# Side-chain replacements in a minibinder against YciE

The binder covers a largely helical surface of YciE, a ferritin-like metal-binding protein from Rhodobacterales. Aromatic and aliphatic side chains, interspersed with alanines, make up most of this surface, with basic residues around its edge. The binder lays two helices across it.

Target sequence: MKTTEDIFLAWLRDAHAAEKQALSLLSTQVEHLVHYSELRARIDQHIAETEEQVRALDGLLESYDTDSSAIKDVTGRMMAFAQGIGGAGAVDEVVKGSIFSYAFEQMEIASYKALIAVARRLNDPRAVEVLEAILRQEEAMAQWLAENLEAVTNEYLLRNESGEEAKR

Starting binder: MSLDELFKQMAQRFGSFMDPVDFLLEEADDDDDDDDDDEEFKRALEEAKAAMRAAFRLFLELFKQQQQ

Folding the sequences together gives this model.
Amino acid sequence: MKTTEDIFLAWLRDAHAAEKQALSLLSTQVEHLVHYSELRARIDQHIAETEEQVRALDGLLESYDTDSSAIKDVTGRMMAFAQGIGGAGAVDEVVKGSIFSYAFEQMEIASYKALIAVARRLNDPRAVEVLEAILRQEEAMAQWLAENLEAVTNEYLLRNESGEEAKR
Amino acid sequence: MSLDELFKQMAQRFGSFMDPVDFLLEEADDDDDDDDDDEEFKRALEEAKAAMRAAFRLFLELFKQQQQ
């Protein structure tokens, strides 16, 4: 029988895995960036935020004492995801990479909204507080990307028209 | 891994999210308890569901652009 708590824990594990995937995505992006220093700085900031989020999610999973650490499965999935990002060229081009990151953040935002709703249903105010802090960081990153995409796109177009390296 | 495989992983996330959300919404509707907690819960889940759909539409658009 599925319980609300079973769904919550499964979604927590999924969020943990997604944050590890986010780290791989963000790290690949920052390694590619040469001419987009404000974007690079914001991504560096979000990498640090995402590392904190992984630790916070570890703490929540441990508090439920499920012994369902996803560490073994995460390692294999991390390798496959990183190879997929590189092989697909998802972040080779700065504008496409930024839009991909934005879409990824939006999926995370949706996930955290659902997690918070369930945490409240379970009457777990500590989990709510932790998850709301994470949600605010994801929303801030998504908002920053949305507000700065025009500037990134304009720089790309200017560099491309002048024959300079534009993709990174 | 191909672009199709990356998109497939995102589609799996979408599906793995949507089924449990729909289950929880259906259970909340079957409960004839009409207190504020149930209304808030349902509203929050519907908001999250809408957000997930919007996010997945962005992935669909990116996939279409790569096909161009």

All structures and effects described here are computed from models of the interface, not measured. Each variant carries replacements in the binder and is compared with the parent sequence, the best design up to that point.

## L6E/Q9S/D37Y/E47Q

Scoring L6E/Q9S/D37Y/E47Q suggests much poorer binding to the target. The variant cannot be placed reliably, so only the parent's contacts offer clues. Binder L6 lies against target F81, I85 and F100, a nonpolar patch ill suited to glutamate, and E47Q removes the charge that pairs with target K113. Binder Q9 and D37 make little or no contact. The parent sequence stays.

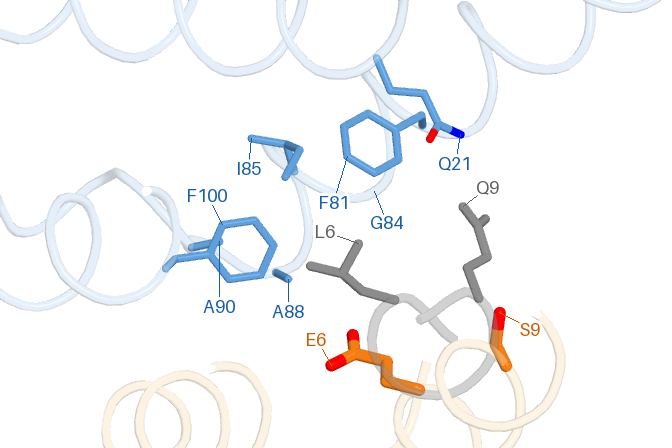
L6E and Q9S overlaid on the parent's pose near target F81, I85 and F100, with old side chains gray, new ones orange and target residues blue. The close-ups each come from a single predicted structure, whose polar contacts are dashed; the text counts only contacts that most of the models share.

## L6M/L24E/E47D

With L6M/L24E/E47D, predicted binding weakens sharply, and no dependable pose emerges. L6M preserves hydrophobic character, and E47D preserves charge on a shorter side chain. L24E is more drastic, putting a carboxylate where leucine meets target T4, I7 and W11. Burying that charge is a plausible cause, and the variant is dropped.

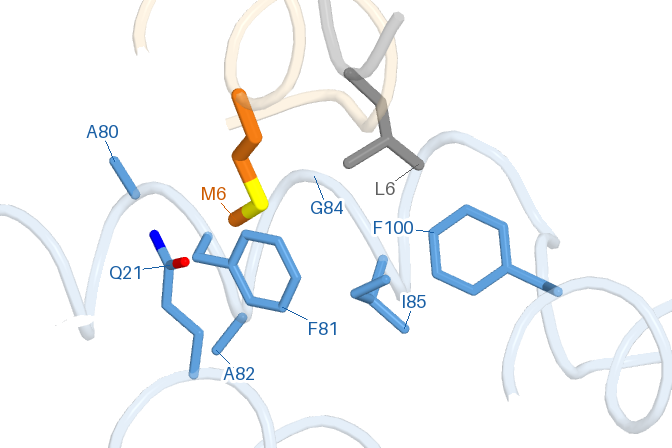
L6M overlaid on the parent's pose near target F81, I85 and F100.

## P20W/A48V

For the binder in complex with the target, P20W/A48V is predicted to be a strongly affinity-reducing change. Binder P20 sits against target I7 and W11, and binder A48 against target K113 and A114. Both replacements add bulk and may crowd these sites, although the model is too uncertain to show it. Neither is kept.

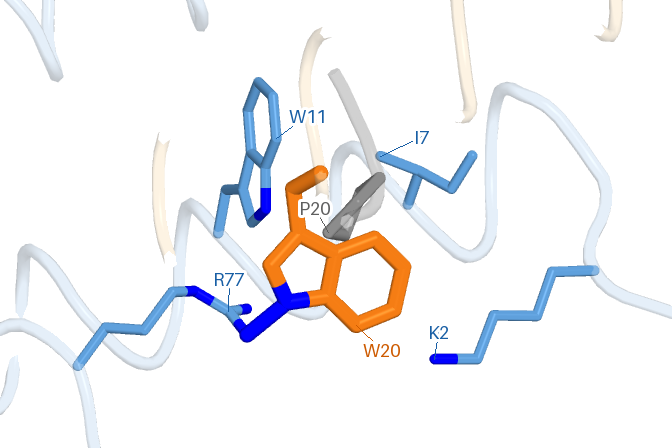
P20W beside target K2, I7, W11 and R77.

## F17M/A28I

The complex formed by the target and the binder bearing F17M/A28I is likely much looser than with the parent sequence, and its geometry is unresolved. The ring of binder F17 spans target W11, A110 and A114, whereas binder A28 only grazes target R121. Flexible methionine may be a poor substitute for that broad, rigid ring. The parent sequence is retained.

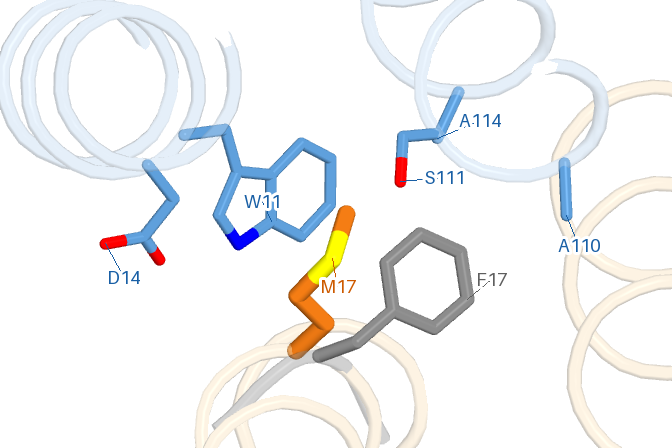
F17M among target W11, A110, S111 and A114.

## R13F/P20E/F41I/L58K

Assuming the binder acquires R13F/P20E/F41I/L58K, the complex is expected to be far less stable. No credible pose is found. All the replaced residues touch the target: R13 hydrogen-bonds to Q21, P20 meets I7 and W11, F41 covers A117, V118 and R121, and L58 rests on Y102 and A103. A lost hydrogen bond, a lost ring or new charges could each contribute, and the set is discarded.

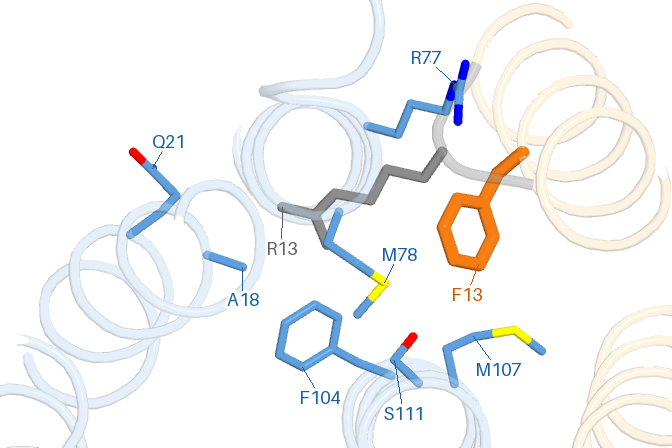
R13F near target A18, Q21, R77 and M107.

## M10L/P20D

What M10L/P20D does to predicted binding, relative to the parent sequence, is improve it. Binder D20 keeps proline's contacts with target I7 and W11, while adding a salt bridge to target K2 and a hydrogen bond to W11. A short carboxylate appears to suit this edge, where polar partners are within reach. Binder L10 stays on target F81 and exchanges F104 for M107, while binder F17 loses target A110. The replacements cannot be credited separately, and both enter the parent sequence.

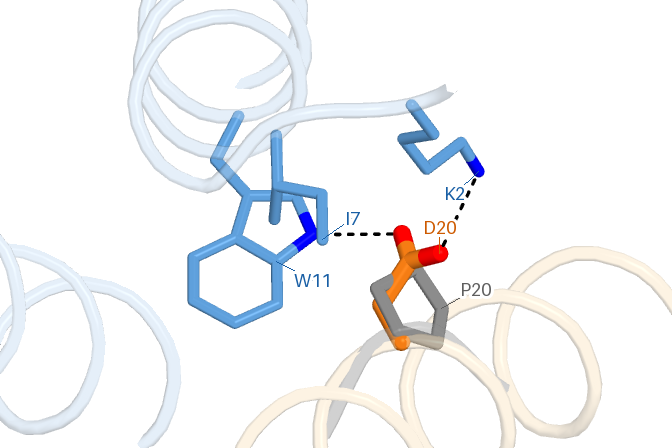
P20D with target K2, I7 and W11.

## F41E/F59R

Scoring F41E/F59R suggests far poorer binding, with no trustworthy arrangement of the complex. Binder F59 normally nestles among target F100, A103, F104 and M107, and binder F41 covers target A117, V118 and R121. Glutamate could in principle pair with R121, but putting charges in place of both rings probably sacrifices too much nonpolar packing. The parent sequence stands.

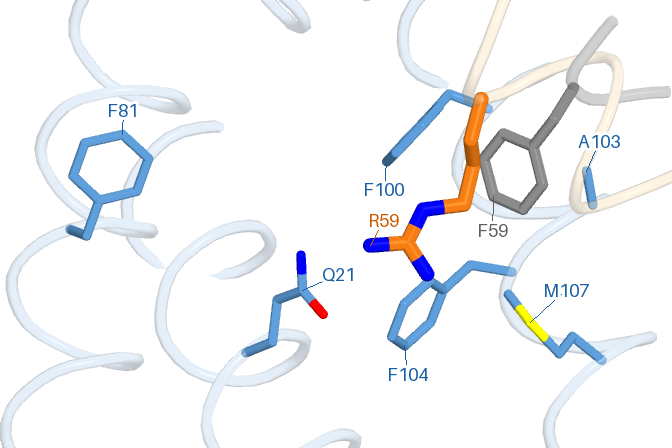
F59R near target F100, A103, F104 and M107.

## L10M/F41L

With L10M/F41L, modelled binding weakens greatly. The restored methionine touches target F81 but not M107, and binder L41 reaches target A117 and R121 but not V118. Elsewhere, binder F59 loses target A103 and F104, and new contacts, including a salt bridge from binder D31 to target R121, do not compensate. Since the starting design also has M10, the smaller side chain at 41 is the likelier cause. Neither replacement is carried forward.

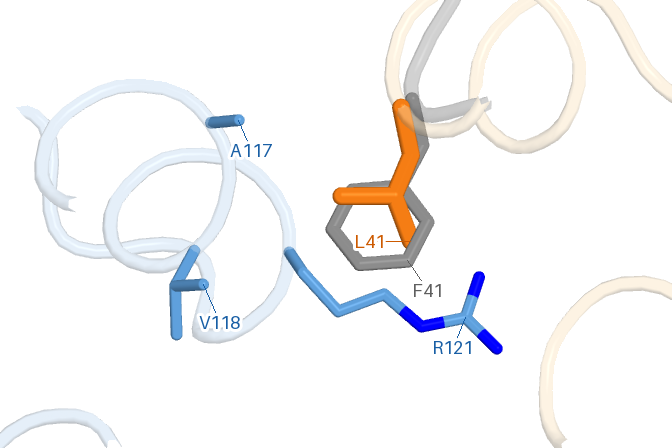
F41L beside target A117, V118 and R121.

## L6K/Q9R/A48V/F59A

For the bound complex, L6K/Q9R/A48V/F59A is computed to be a strongly affinity-reducing change. Binder K6 gives up leucine's contacts with target F81, G84 and I85, and binder R9 loses glutamine's hydrogen bond to the F81 backbone. Binder A59 touches only target I85, vacating the patch around F100 and F104. Valine at 48 preserves alanine's contacts, so the stripped hydrophobic sites at 6 and 59 seem more important. The variant is set aside.

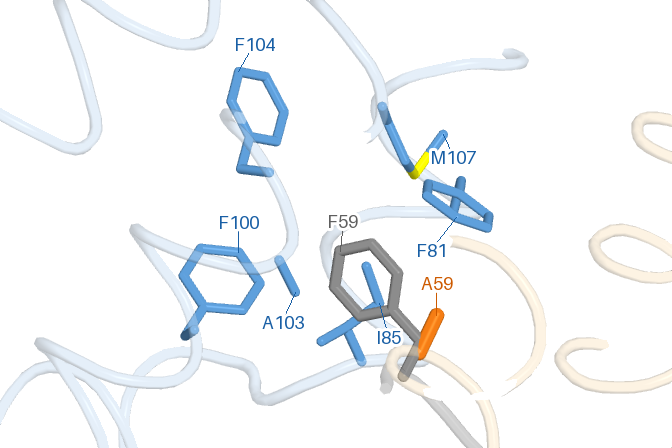
F59A with target I85, F100, A103, F104 and M107.

## L3F/D38N/Q66E

The complex with the binder bearing L3F/D38N/Q66E is likely tighter than with the parent sequence. Binder F3 settles against target A88, which leucine only brushes in the parent. Binder N38 exchanges a salt bridge to target R121 for a hydrogen bond. Binder E66 lies near target K96, with only marginal contact in this model. Better coverage of A88 and complementary charge may both help, and all three replacements join the parent sequence.

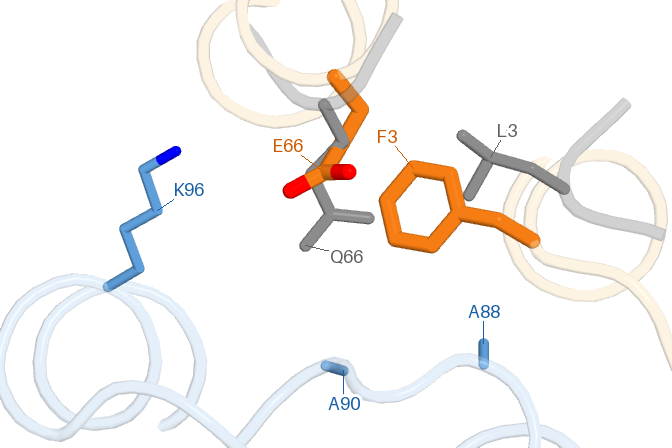
Q66E and L3F with target A88, A90 and K96.

## L6M/L10I/L45I/E47D

Assuming the binder acquires L6M/L10I/L45I/E47D, the complex is predicted to be about as stable as before. Binder M6 keeps target I85 and F100 while trading F81 for A90, binder I10 moves from target F81 to F100 and M107, and binder I45 meets target A117. The shorter D47 loses the salt bridge to target K113, and binder F3 leaves target A88, but binder D20 gains a pairing with target R77.

The parent sequence is unchanged. That L6M and E47D are tolerated here points to L24E in the earlier L6M/L24E/E47D variant, although the backgrounds differ.

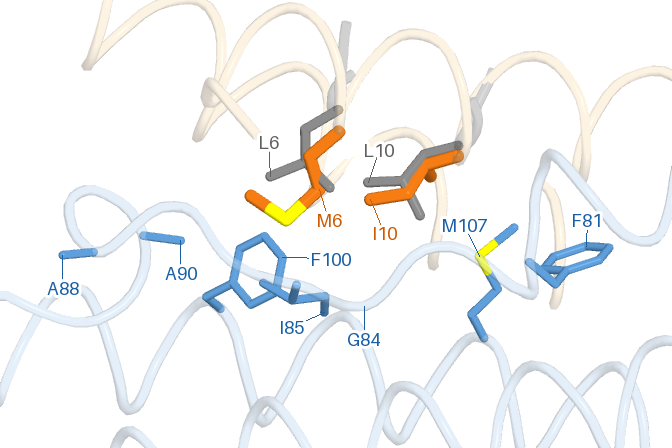
L6M and L10I near target F81, I85, A90, F100 and M107.

## M1H/D20F/L45F

What M1H/D20F/L45F does to predicted binding is reduce it severely, leaving the pose undetermined. Phenylalanine cannot reproduce the salt bridge and hydrogen bond that binder D20 makes with target K2 and W11. Binder M1 also normally touches target A80 and G84, and a ring at 45 might crowd target A114, A117 and V118. None of these replacements is kept.

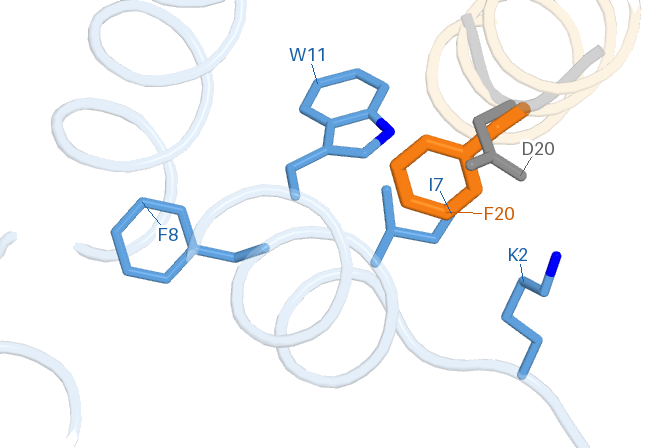
D20F overlaid on the parent's pose near target K2, I7, F8 and W11.

## F7Y/D31S/A51I/L58I

Scoring F7Y/D31S/A51I/L58I suggests better binding to the target. Where binder A51 touches only target A110, isoleucine also reaches Q106, I109 and K113, apparently filling unused space. Binder I58 preserves the contacts with target Y102 and A103, while Y7 and S31 make no lasting contact. Binder F17 gains target A110 and S111, binder L10 gains target F100, and binder A48 loses target K113. A51I is the most evident explanation, though it is not tested alone. The variant becomes the parent sequence.

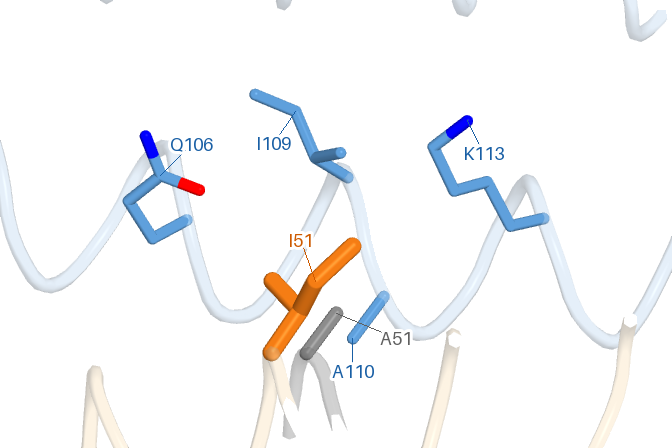
A51I among target Q106, I109, A110 and K113.

## S2T/D35S

With S2T/D35S, predicted binding holds steady. Both positions lie in binder loops. S2 only skims target A88, and T2, D35 and S35 have no persistent partner on the target, which fits the lack of effect. The parent sequence stays as it is.

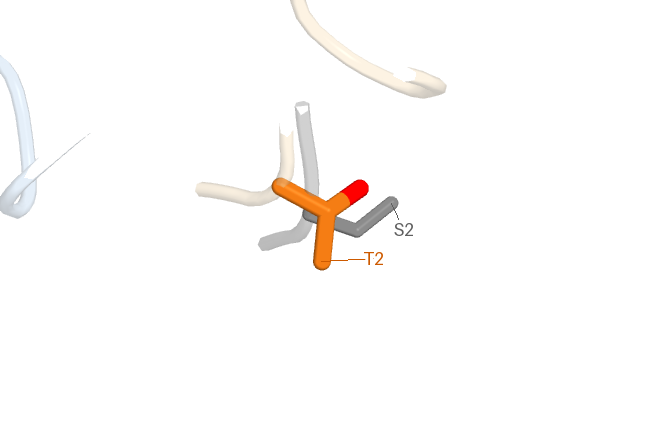
S2T, with no target residue close enough to be drawn.

## M1S/F17W/E47A/L62K

For the binder in complex with the target, M1S/F17W/E47A/L62K is predicted to be an affinity-reducing change. Binder W17 keeps target W11 but leaves A110, S111 and A114 for R77, suggesting that the larger ring fits phenylalanine's site poorly. Binder S1 loses target G84, and binder A47 loses target K113. Binder K62 still lies against target I99 and F100, but brings charge to a nonpolar patch. Binder F3 and L6 also shed contacts, and the variant is not adopted.

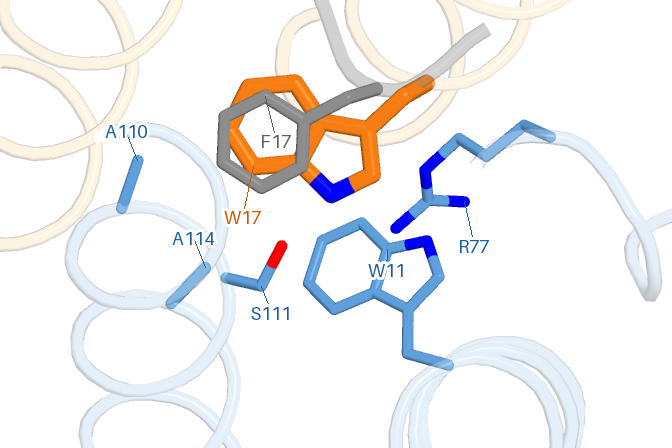
F17W with target W11, R77, A110, S111 and A114.

## L10Y/R13S/Q65D/E66L

The complex with the binder bearing L10Y/R13S/Q65D/E66L is likely looser than with the parent sequence. Binder Y10 meets target F81 instead of F100, and binder S13 gives up target M107 for F81 and a hydrogen bond to the R77 backbone. Binder L66 touches target A88, while D65 takes over the salt bridge that E66 makes with target K96 in the current parent. Binder L6 loses target I85 and F100, and binder F17 loses target A110. The new contacts seem not to repay this disturbed packing, and the parent sequence is retained.

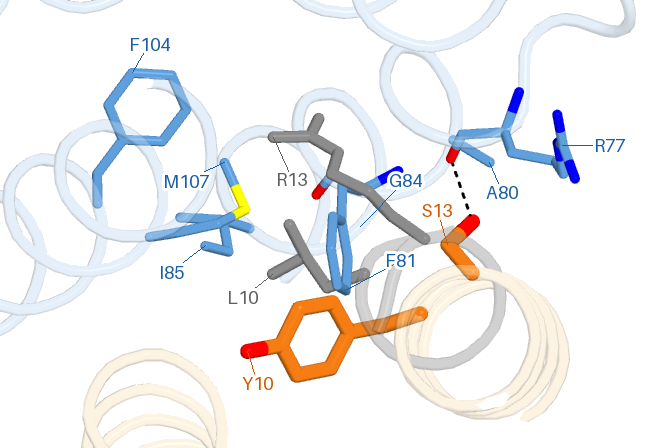
R13S and L10Y near target R77, F81, I85 and M107.

## The resulting design

The best design carries L3F/F7Y/M10L/P20D/D31S/D38N/A51I/L58I/Q66E. It is predicted to bind far better than the starting binder, and its interface is modelled with confidence.

Final binder: MSFDELYKQLAQRFGSFMDDVDFLLEEADDSDDDDDDNEEFKRALEEAKAIMRAAFRIFLELFKQEQQ

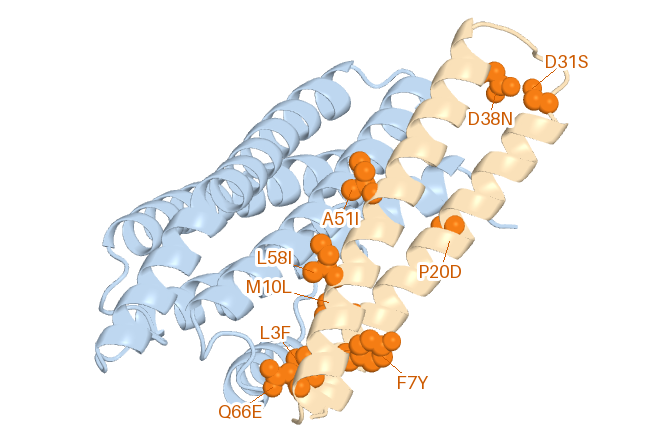
The whole final complex, with the target pale blue, the binder pale orange and side chains that differ from the start as orange spheres.

## What this target asks of a binder

The predictions favor a broad hydrophobic face with polar partners at its rim, although replacements made together leave individual roles inferred. Phenylalanine is preferred at binder position 17 between target W11 and A114, at 41 over target A117 and V118, and at 59 against target F100 and F104. Medium-sized nonpolar side chains suit binder positions 6, 10, 24, 58 and 62. Added hydrophobic bulk appears useful at 51, beside target I109 and A110, and at 3, over target A88.

At the rim, the models favor binder D20 for target K2 and W11, and binder E66 for target K96. Binder N38 and E47 supply partners for target R121 and K113, though the latter pairing appears dispensable. The predictions argue against charges on the hydrophobic face, aromatic rings at 20, and replacing the phenylalanines at 17, 41 and 59, even with other nonpolar residues.